The target is a PIN-domain protein from an unclassified Candidatus Kentron bacterium, annotated as a likely binder of nucleic acids.

Target sequence: MIDRVFIDTNVLVYAFLENDKARHSAAVRLLCGMMGKEAFISTQVMGEIYSALTKNGVGHELITRYLSELEEDINICSVTPDTIKKCLSLKQKYLYSYWDSLILASSVESECTIVYSEDMQHGQVIEQSLTIMNPFFRLLEKTV

Its site is mostly helical, taking in the stretch from Lys21 to Gly33, an acidic patch of Glu69, Glu72 and Asp73, and Arg138 and Leu139. Met34 and Met35 lie in a loop. The binder is a 74-residue minibinder with two helices joined by a loop.

Starting binder: MLEELKELFEKLDKEAKELSKKIAARTEAKVWLGEDDDEYSMLFDEEDRELVDQFRAAMRQRRFVKRMIRQLEQ

This is the structural model for those sequences.
């Protein structure tokens, strides 16, 4: 049985940008270590990467190349009307933002057992099948 | 030519998987379990950097070879 894992936008942004060295290192290590798993992102994540990297001053050509490399290496799932219906249900049930709920919907739809996300509650289980894990939670402990 | 490229892809794929496995083991120790008692356990040490550099090089070559195979099969 191969684990199926979903990767939220910020993990991929930290892996590209080197401005936060600790988060960058953790994100790169996590992503490079995933070939034994089925890794997933969605078309939402691809768009959010473009937006986030643009806001950080990264040029169109570099962003396009990064997205192309991700498409070669990671499973891309599409956001469809059915995804949106799931998103609305999860938003009402778990009370995350719309955009975070859409990440959860794509994760559940892709049958992932883990979603790696900084912005949602580390350790929470969604639909008795998906665990939210913050790959940076050790950094939060050290800043106490 | 195509068969040689497919053999090269398999070699690169195997190399990337072995490197990924080593990186995954270090990630588990440093990120999830906290077995490293250094105050900056999430930062790269020299071995992490070397493994990641090797992995990225293998993946770049693997992507390039995969694109060449796709072009020849069109």
């Amino acid at each position: 049985m191969i684990d199926r894992v979903f990767i939220d936008t910020n993990v991929l942004v930290y892996a590209f940008l080197e401005n936060d060295k600790a988060r960058h290192s953790a994100a790169v290590r996590l992503l490079c270590g995933m070939m034994g798993k089925e890794a997933f992102i969605s078309t939402q994540v691809m768009g959010e990467i473009y937006s986030a990297l643009t806001k950080n001053g990264v040029g169109h050509e570099l962003i396009t190349r990064y997205l192309s490399e991700l498409e070669e290496d990671i499973n891309i799932c599409s956001v469809t009307p059915d995804t949106i219906k799931k998103c609305l249900s999860l938003k009402q049930k778990y009370l995350y933002s719309y955009w975070d709920s859409l990440i959860l919907a794509s994760s559940v739809e892709s049958e992932c057992t883990i979603v790696y996300s900084e912005d949602m509650q580390h350790g929470q289980v969604i639909e008795q099948s998906l665990t939210i894990m913050n790959p940076f939670f050790r950094l939060l402990e050290k800043t106490v | 030519m195509l068969e040689e490229l497919k053999e090269l892809f398999e070699k690169l794929d195997k190399e990337a998987k072995e490197l990924s496995k080593k990186i995954a083991a270090r990630t588990e120790a440093k990120v999830w379990l906290g077995e490293d008692d250094d105050e900056y356990s999430m930062l790269f040490d020299e071995e992490d950097r070397e493994l990641v550099d090797q992995f990225r090089a293998a993946m770049r070559q693997r992507r390039f070879v995969k694109r060449m195979i796709r072009q020849l099969e069109q």

All structures and binding outcomes here come from computer prediction, not measurement. Each variant carries one mutation and is compared with the parent, the best design so far, which it replaces only if predicted to bind better.

## Variant 1: binder Gly34

Compared with the parent, does leucine in place of Gly34 improve binding?

Prediction: No, binding declines. This loop glycine grazes target Arg138, whereas leucine grazes Lys142, and binder Trp32 loses several contacts. The loop may need glycine's backbone freedom.

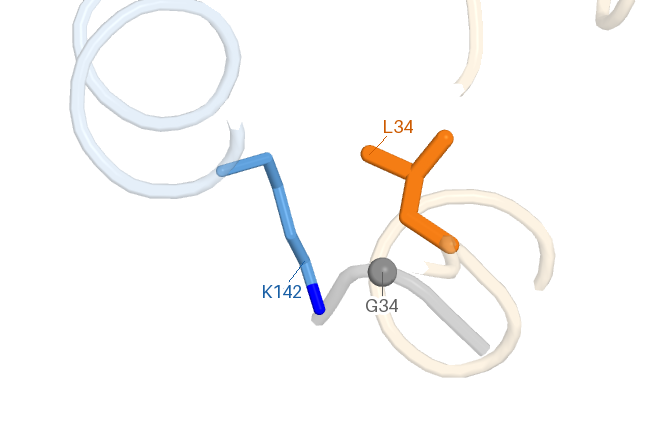
Leucine in place of Gly34 near target Lys142, with the parent overlaid on the new pose (old side chain gray, new orange, target residues blue). Each close-up shows one of several predicted models, with close polar atoms joined by dashes; some don't hold up in repeat predictions, and the text doesn't count them.

## Variant 2: binder Asp48

With lysine in place of Asp48, how well does the binder bind?

Prediction: Probably far less well than before. Asp48, in the second helix, forms a salt bridge with target Arg29. With lysine, no reliable binding arrangement emerges, plausibly because attraction has turned into repulsion.

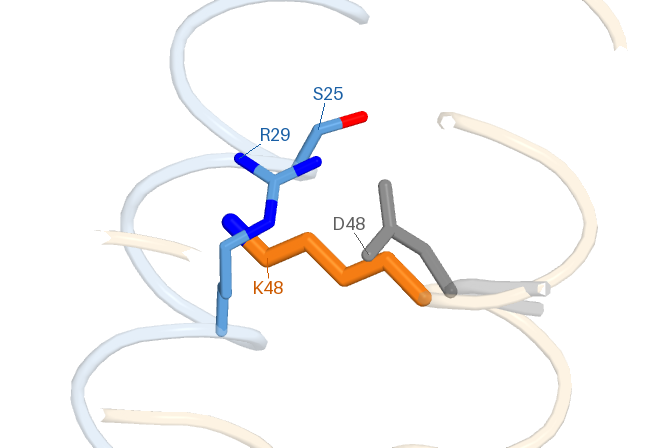
Lysine in place of Asp48, overlaid on the parent's pose, with target Ser25 and Arg29.

## Variant 3: binder Lys66

Does histidine in place of Lys66 weaken or strengthen the grip?

Prediction: It weakens it greatly. Lys66, in the second helix, only brushes target Glu72. Histidine makes no lasting contact, and the binder shifts. Losing a positive charge near the acidic patch may matter, though so light a contact hardly explains so large a drop.

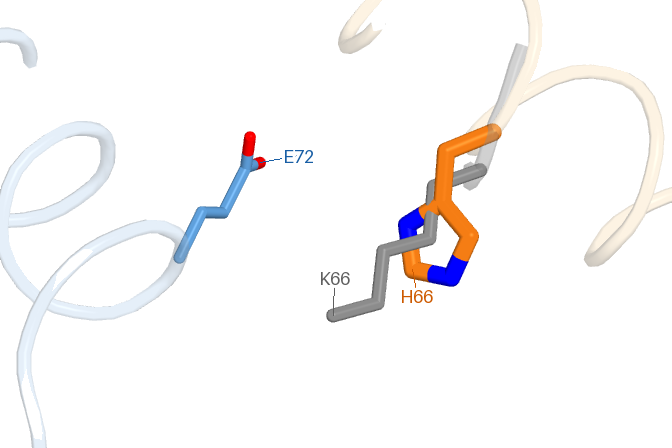
Histidine in place of Lys66, with target Glu72.

## Variant 4: binder Arg63

Is binding better with tyrosine in place of Arg63?

Prediction: No, it is worse. From the second helix, Arg63 lies against target Glu69 and Glu72 and forms a salt bridge with Asp73. Tyrosine keeps only the Glu72 contact. Binder Arg62 takes over the bridge, apparently without making up the loss.

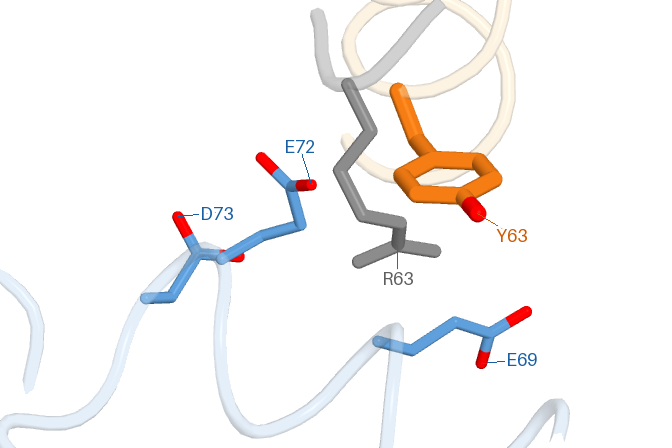
Tyrosine in place of Arg63, with target Glu69, Glu72 and Asp73.

## Variant 5: binder Leu33

How does the binder fare with alanine in place of Leu33?

Prediction: Probably about as well as before, so the parent stays. Leu33, ending the first helix, skims target Arg138. Alanine gives up that touch, which seems to be worth little.

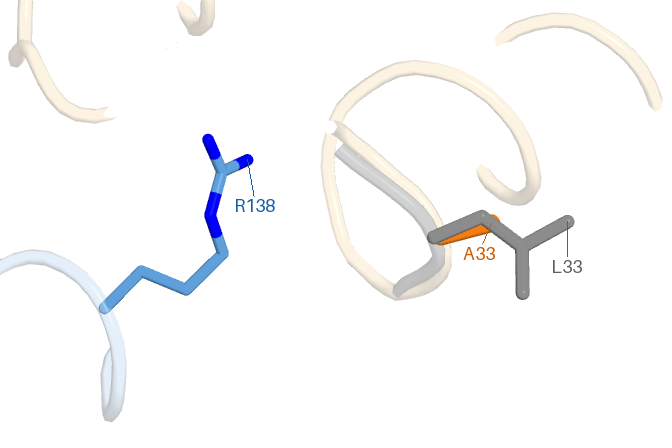
Alanine in place of Leu33, with target Arg138.

## Variant 6: binder Ile23

What does valine in place of Ile23 do to the grip?

Prediction: It weakens it. Both side chains reach from the first helix to target Arg29, Cys32 and Gly33, so the contacts offer no explanation. Valine, one carbon smaller, may fill the space less snugly.

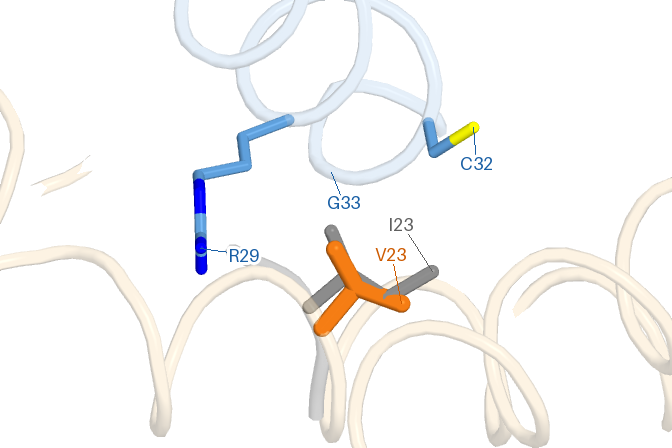
Valine in place of Ile23, with target Arg29, Cys32 and Gly33.

## Variant 7: binder Phe44

Does tyrosine in place of Phe44 improve on the parent?

Prediction: No, binding declines. This loop phenylalanine rests against target Ser25, Val28 and Arg29, and tyrosine loses Val28. The added hydroxyl may be too bulky or too polar for this spot.

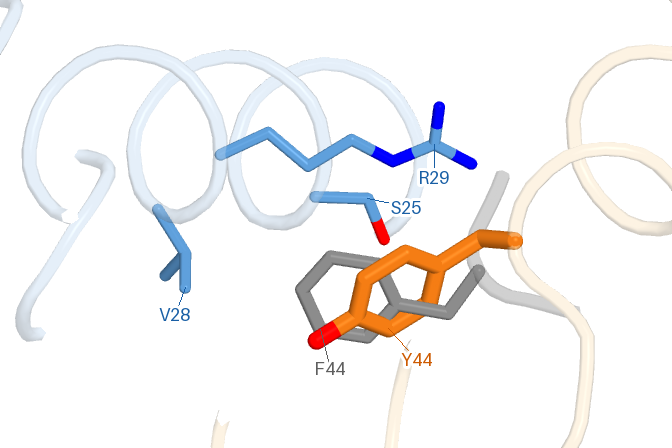
Tyrosine in place of Phe44, with target Ser25, Val28 and Arg29.

## Variant 8: binder Trp32

How well does the binder hold with alanine in place of Trp32?

Prediction: Probably about as well as before, and the parent is kept. Late in the first helix, Trp32 leans on target Tyr116, Met133, Asn134, Pro135 and Phe137. Alanine reaches none of them, which suggests that this broad contact brings little net benefit.

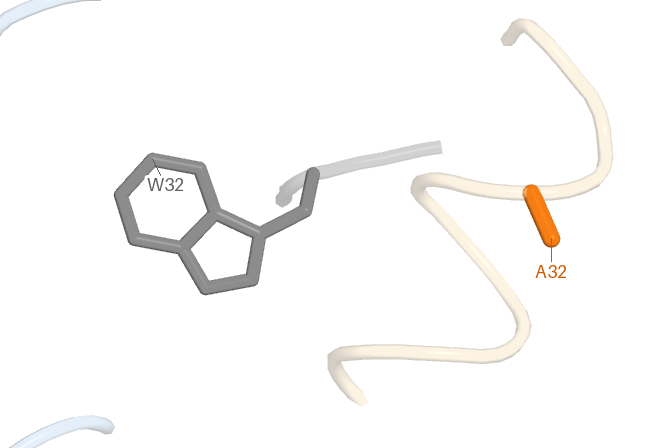
Alanine in place of Trp32, with the parent overlaid on the new pose and no target residue close enough to draw.

## Variant 9: binder Arg26

Does tryptophan in place of Arg26 loosen or tighten the grip?

Prediction: It loosens it. Neither residue keeps a contact with the target from this first-helix position, so any cause is likely indirect.

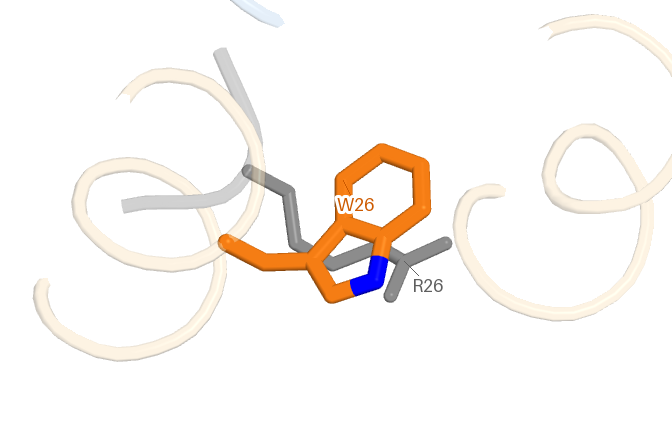
Tryptophan in place of Arg26, with no target residue close enough to draw.

## Variant 10: binder Ala24

Is binding improved by leucine in place of Ala24?

Prediction: No, it is on a par, so the parent stays. Ala24, in the first helix, touches target Gly33. Leucine adds packing and a backbone hydrogen bond with Arg29. But the binder shifts, and its Ser20 loses hydrogen bonds to the backbone of target Met34 and Met35, so gains and losses may cancel.

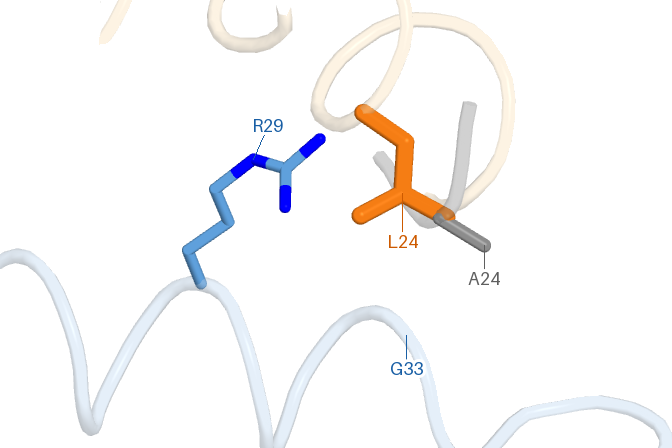
Leucine in place of Ala24, with target Arg29 and Gly33.

## Variant 11: binder Arg56

With phenylalanine in place of Arg56, how well does the binder bind?

Prediction: Probably less well than before. Arg56, in the second helix, lies against target Val28. Phenylalanine keeps that contact and adds Cys32, so the contacts leave the decline unexplained. Arginine's charge or flexibility may count.

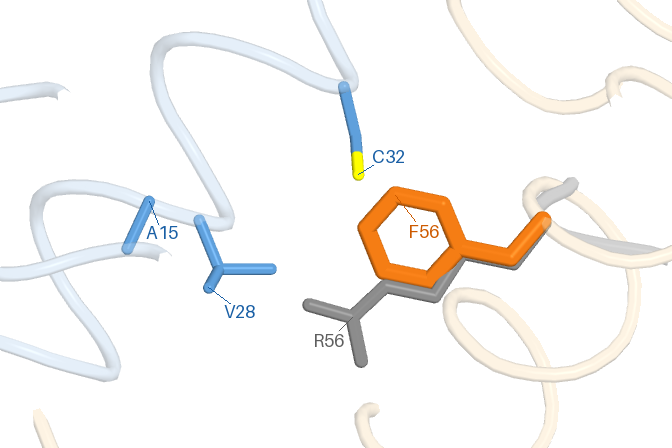
Phenylalanine in place of Arg56, with target Ala15, Val28 and Cys32.

## Variant 12: binder Lys30

Does tryptophan in place of Lys30 strengthen or weaken the hold?

Prediction: It weakens it. Lys30, in the first helix, puts a positive charge close to target Arg29. Tryptophan removes that repulsion and lies against the arginine, which sounds helpful. The contacts give no clear reason for the loss.

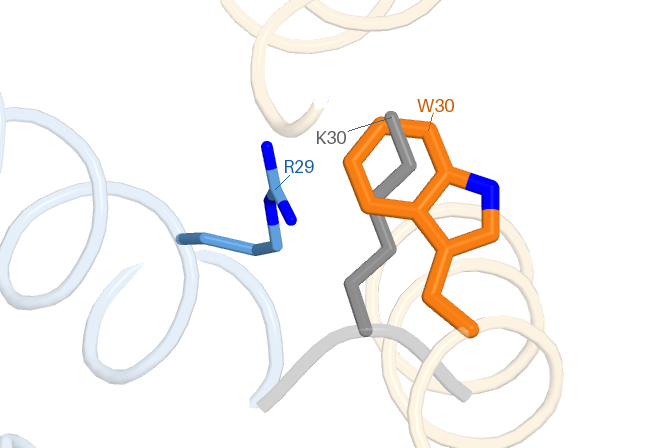
Tryptophan in place of Lys30, with target Arg29.

## Variant 13: binder Arg67

Compared with the parent, does proline in place of Arg67 bind better?

Prediction: No, binding declines. Arg67 forms a salt bridge with target Glu72, and proline loses touch with the target. Proline also lacks the backbone NH that a helix needs, so it may disturb the second helix too.

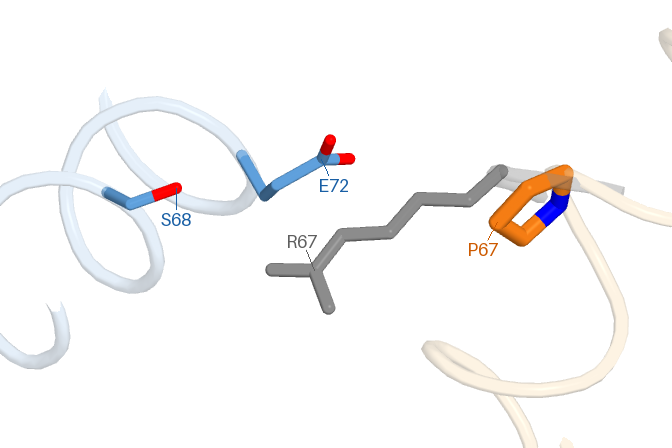
Proline in place of Arg67, with target Ser68 and Glu72.

## Variant 14: binder Phe44

How does the binder fare with leucine in place of Phe44?

Prediction: Probably better than before, and this variant becomes the parent. Like tyrosine, leucine keeps target Ser25 and Arg29 and loses Val28, so that loss cannot separate the two outcomes. A smaller, nonpolar side chain may let the loop settle more comfortably. Binder Asp37 also gains a backbone hydrogen bond to target Lys142.

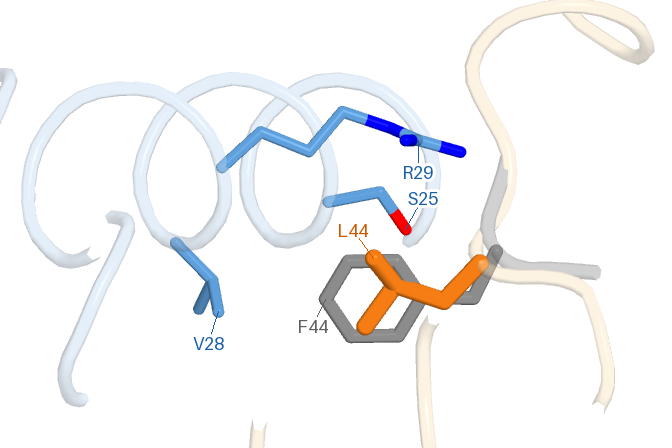
Leucine in place of Phe44, with target Ser25, Val28 and Arg29.

## Variant 15: binder Trp32

Now that the parent carries Leu44, does alanine in place of Trp32 weaken or strengthen the grip?

Prediction: It strengthens it, and the mutation is carried forward. Tryptophan's contacts with target Tyr116 and Met133 through Pro135 vanish, and binder Ala16 and Ile23 lose some packing. However, binder Ser20 gains a hydrogen bond to the backbone of target Gly33, Thr27 gains one to target Arg29, and Leu44 reaches target Val28. Shedding the ring may let the binder seat better. The same mutation was neutral alongside Phe44, so its predicted value depends on context.

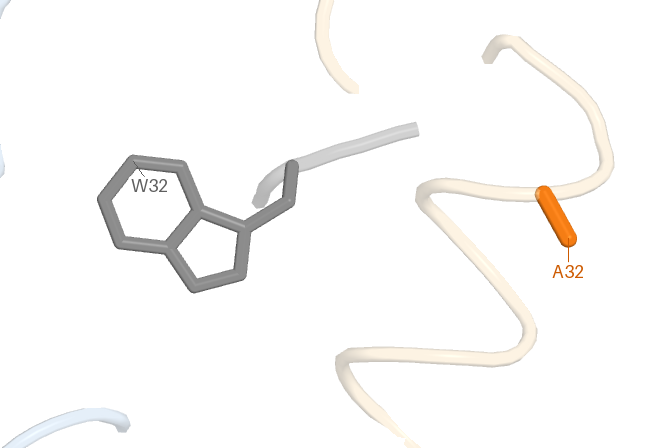
Alanine in place of Trp32, with the parent overlaid on the new pose and no target residue near enough to show.

## Variant 16: binder Glu35

Does aspartate in place of Glu35 improve binding?

Prediction: No, binding is on a par, and the parent remains. The mutation shortens a loop side chain while keeping its charge, and neither version stays in contact with the target.

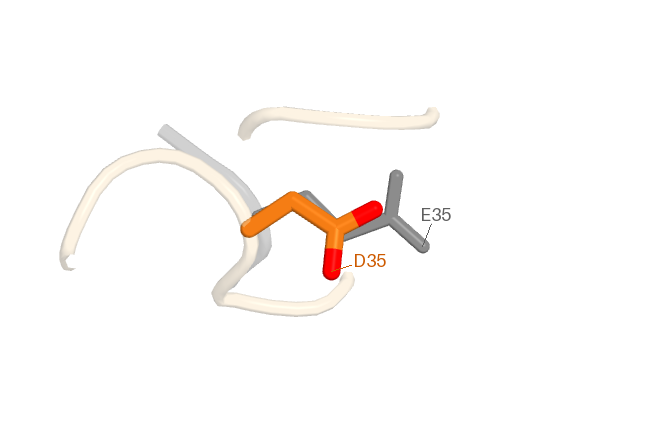
Aspartate in place of Glu35, with no target residue close enough to draw.

## Variant 17: binder Arg63

How well does the binder bind with lysine in place of Arg63?

Prediction: Probably less well than before. In this parent, Arg63 touches all three residues of the target's acidic patch, forming salt bridges with Glu69 and Asp73. Lysine keeps only the Asp73 bridge. Taken with tyrosine, this suggests that the position needs both arginine's charge and its broad guanidinium group.

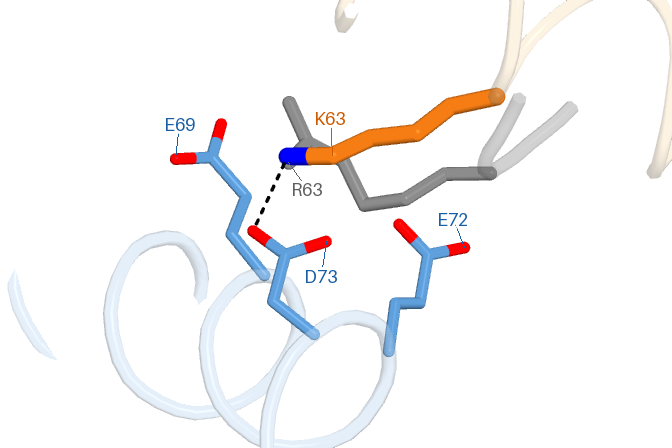
Lysine in place of Arg63, with target Glu69, Glu72 and Asp73.

## Variant 18: binder Arg56

What does serine in place of Arg56 do to the grip?

Prediction: It weakens it greatly. Arg56 now only grazes target Val28. Serine hydrogen-bonds to target His24, but with the binder in a different pose. Since phenylalanine also fares worse, arginine may help position the binder in a way its contacts do not reveal.

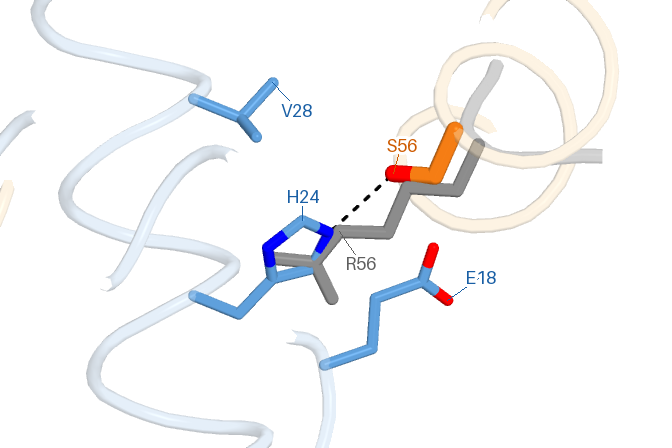
Serine in place of Arg56, with the parent overlaid on the new pose and target Glu18, His24 and Val28.

## What this target wants

The best design has leucine in place of Phe44 and alanine in place of Trp32. It is predicted to bind far better than the starting binder, with a confidently modelled interface.

Final binder: MLEELKELFEKLDKEAKELSKKIAARTEAKVALGEDDDEYSMLLDEEDRELVDQFRAAMRQRRFVKRMIRQLEQ

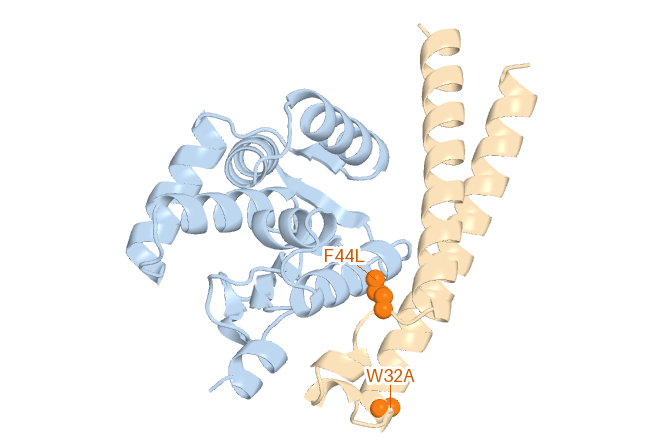
The final complex, with the target pale blue, the binder pale orange and the mutated side chains as orange spheres.

The predictions favor a binder that surrounds target Arg29, with an acidic partner at Asp48 and hydrogen bonds from Thr27 and the backbone of Met42 and Leu43. Beside it, they favor leucine over an aromatic ring at binder position 44, and isoleucine over valine at 23. Binder Val52, Phe55 and Met59 cover the target's nonpolar Val28, Cys32 and Met35, while Ser20 hydrogen-bonds to the target backbone from Cys32 to Met35, though none of these four is varied here.

Facing the target's acidic patch, the predictions favor positive side chains: Arg63, Lys66 and Arg67, joined in the model by Arg70. They also favor keeping binder Gly34 and Arg56 and, once Leu44 is present, a small residue at 32. They argue against reversing the charge at 48, putting proline at 67, or placing tryptophan at 26 or 30. Extra contacts alone do not ensure better predicted binding.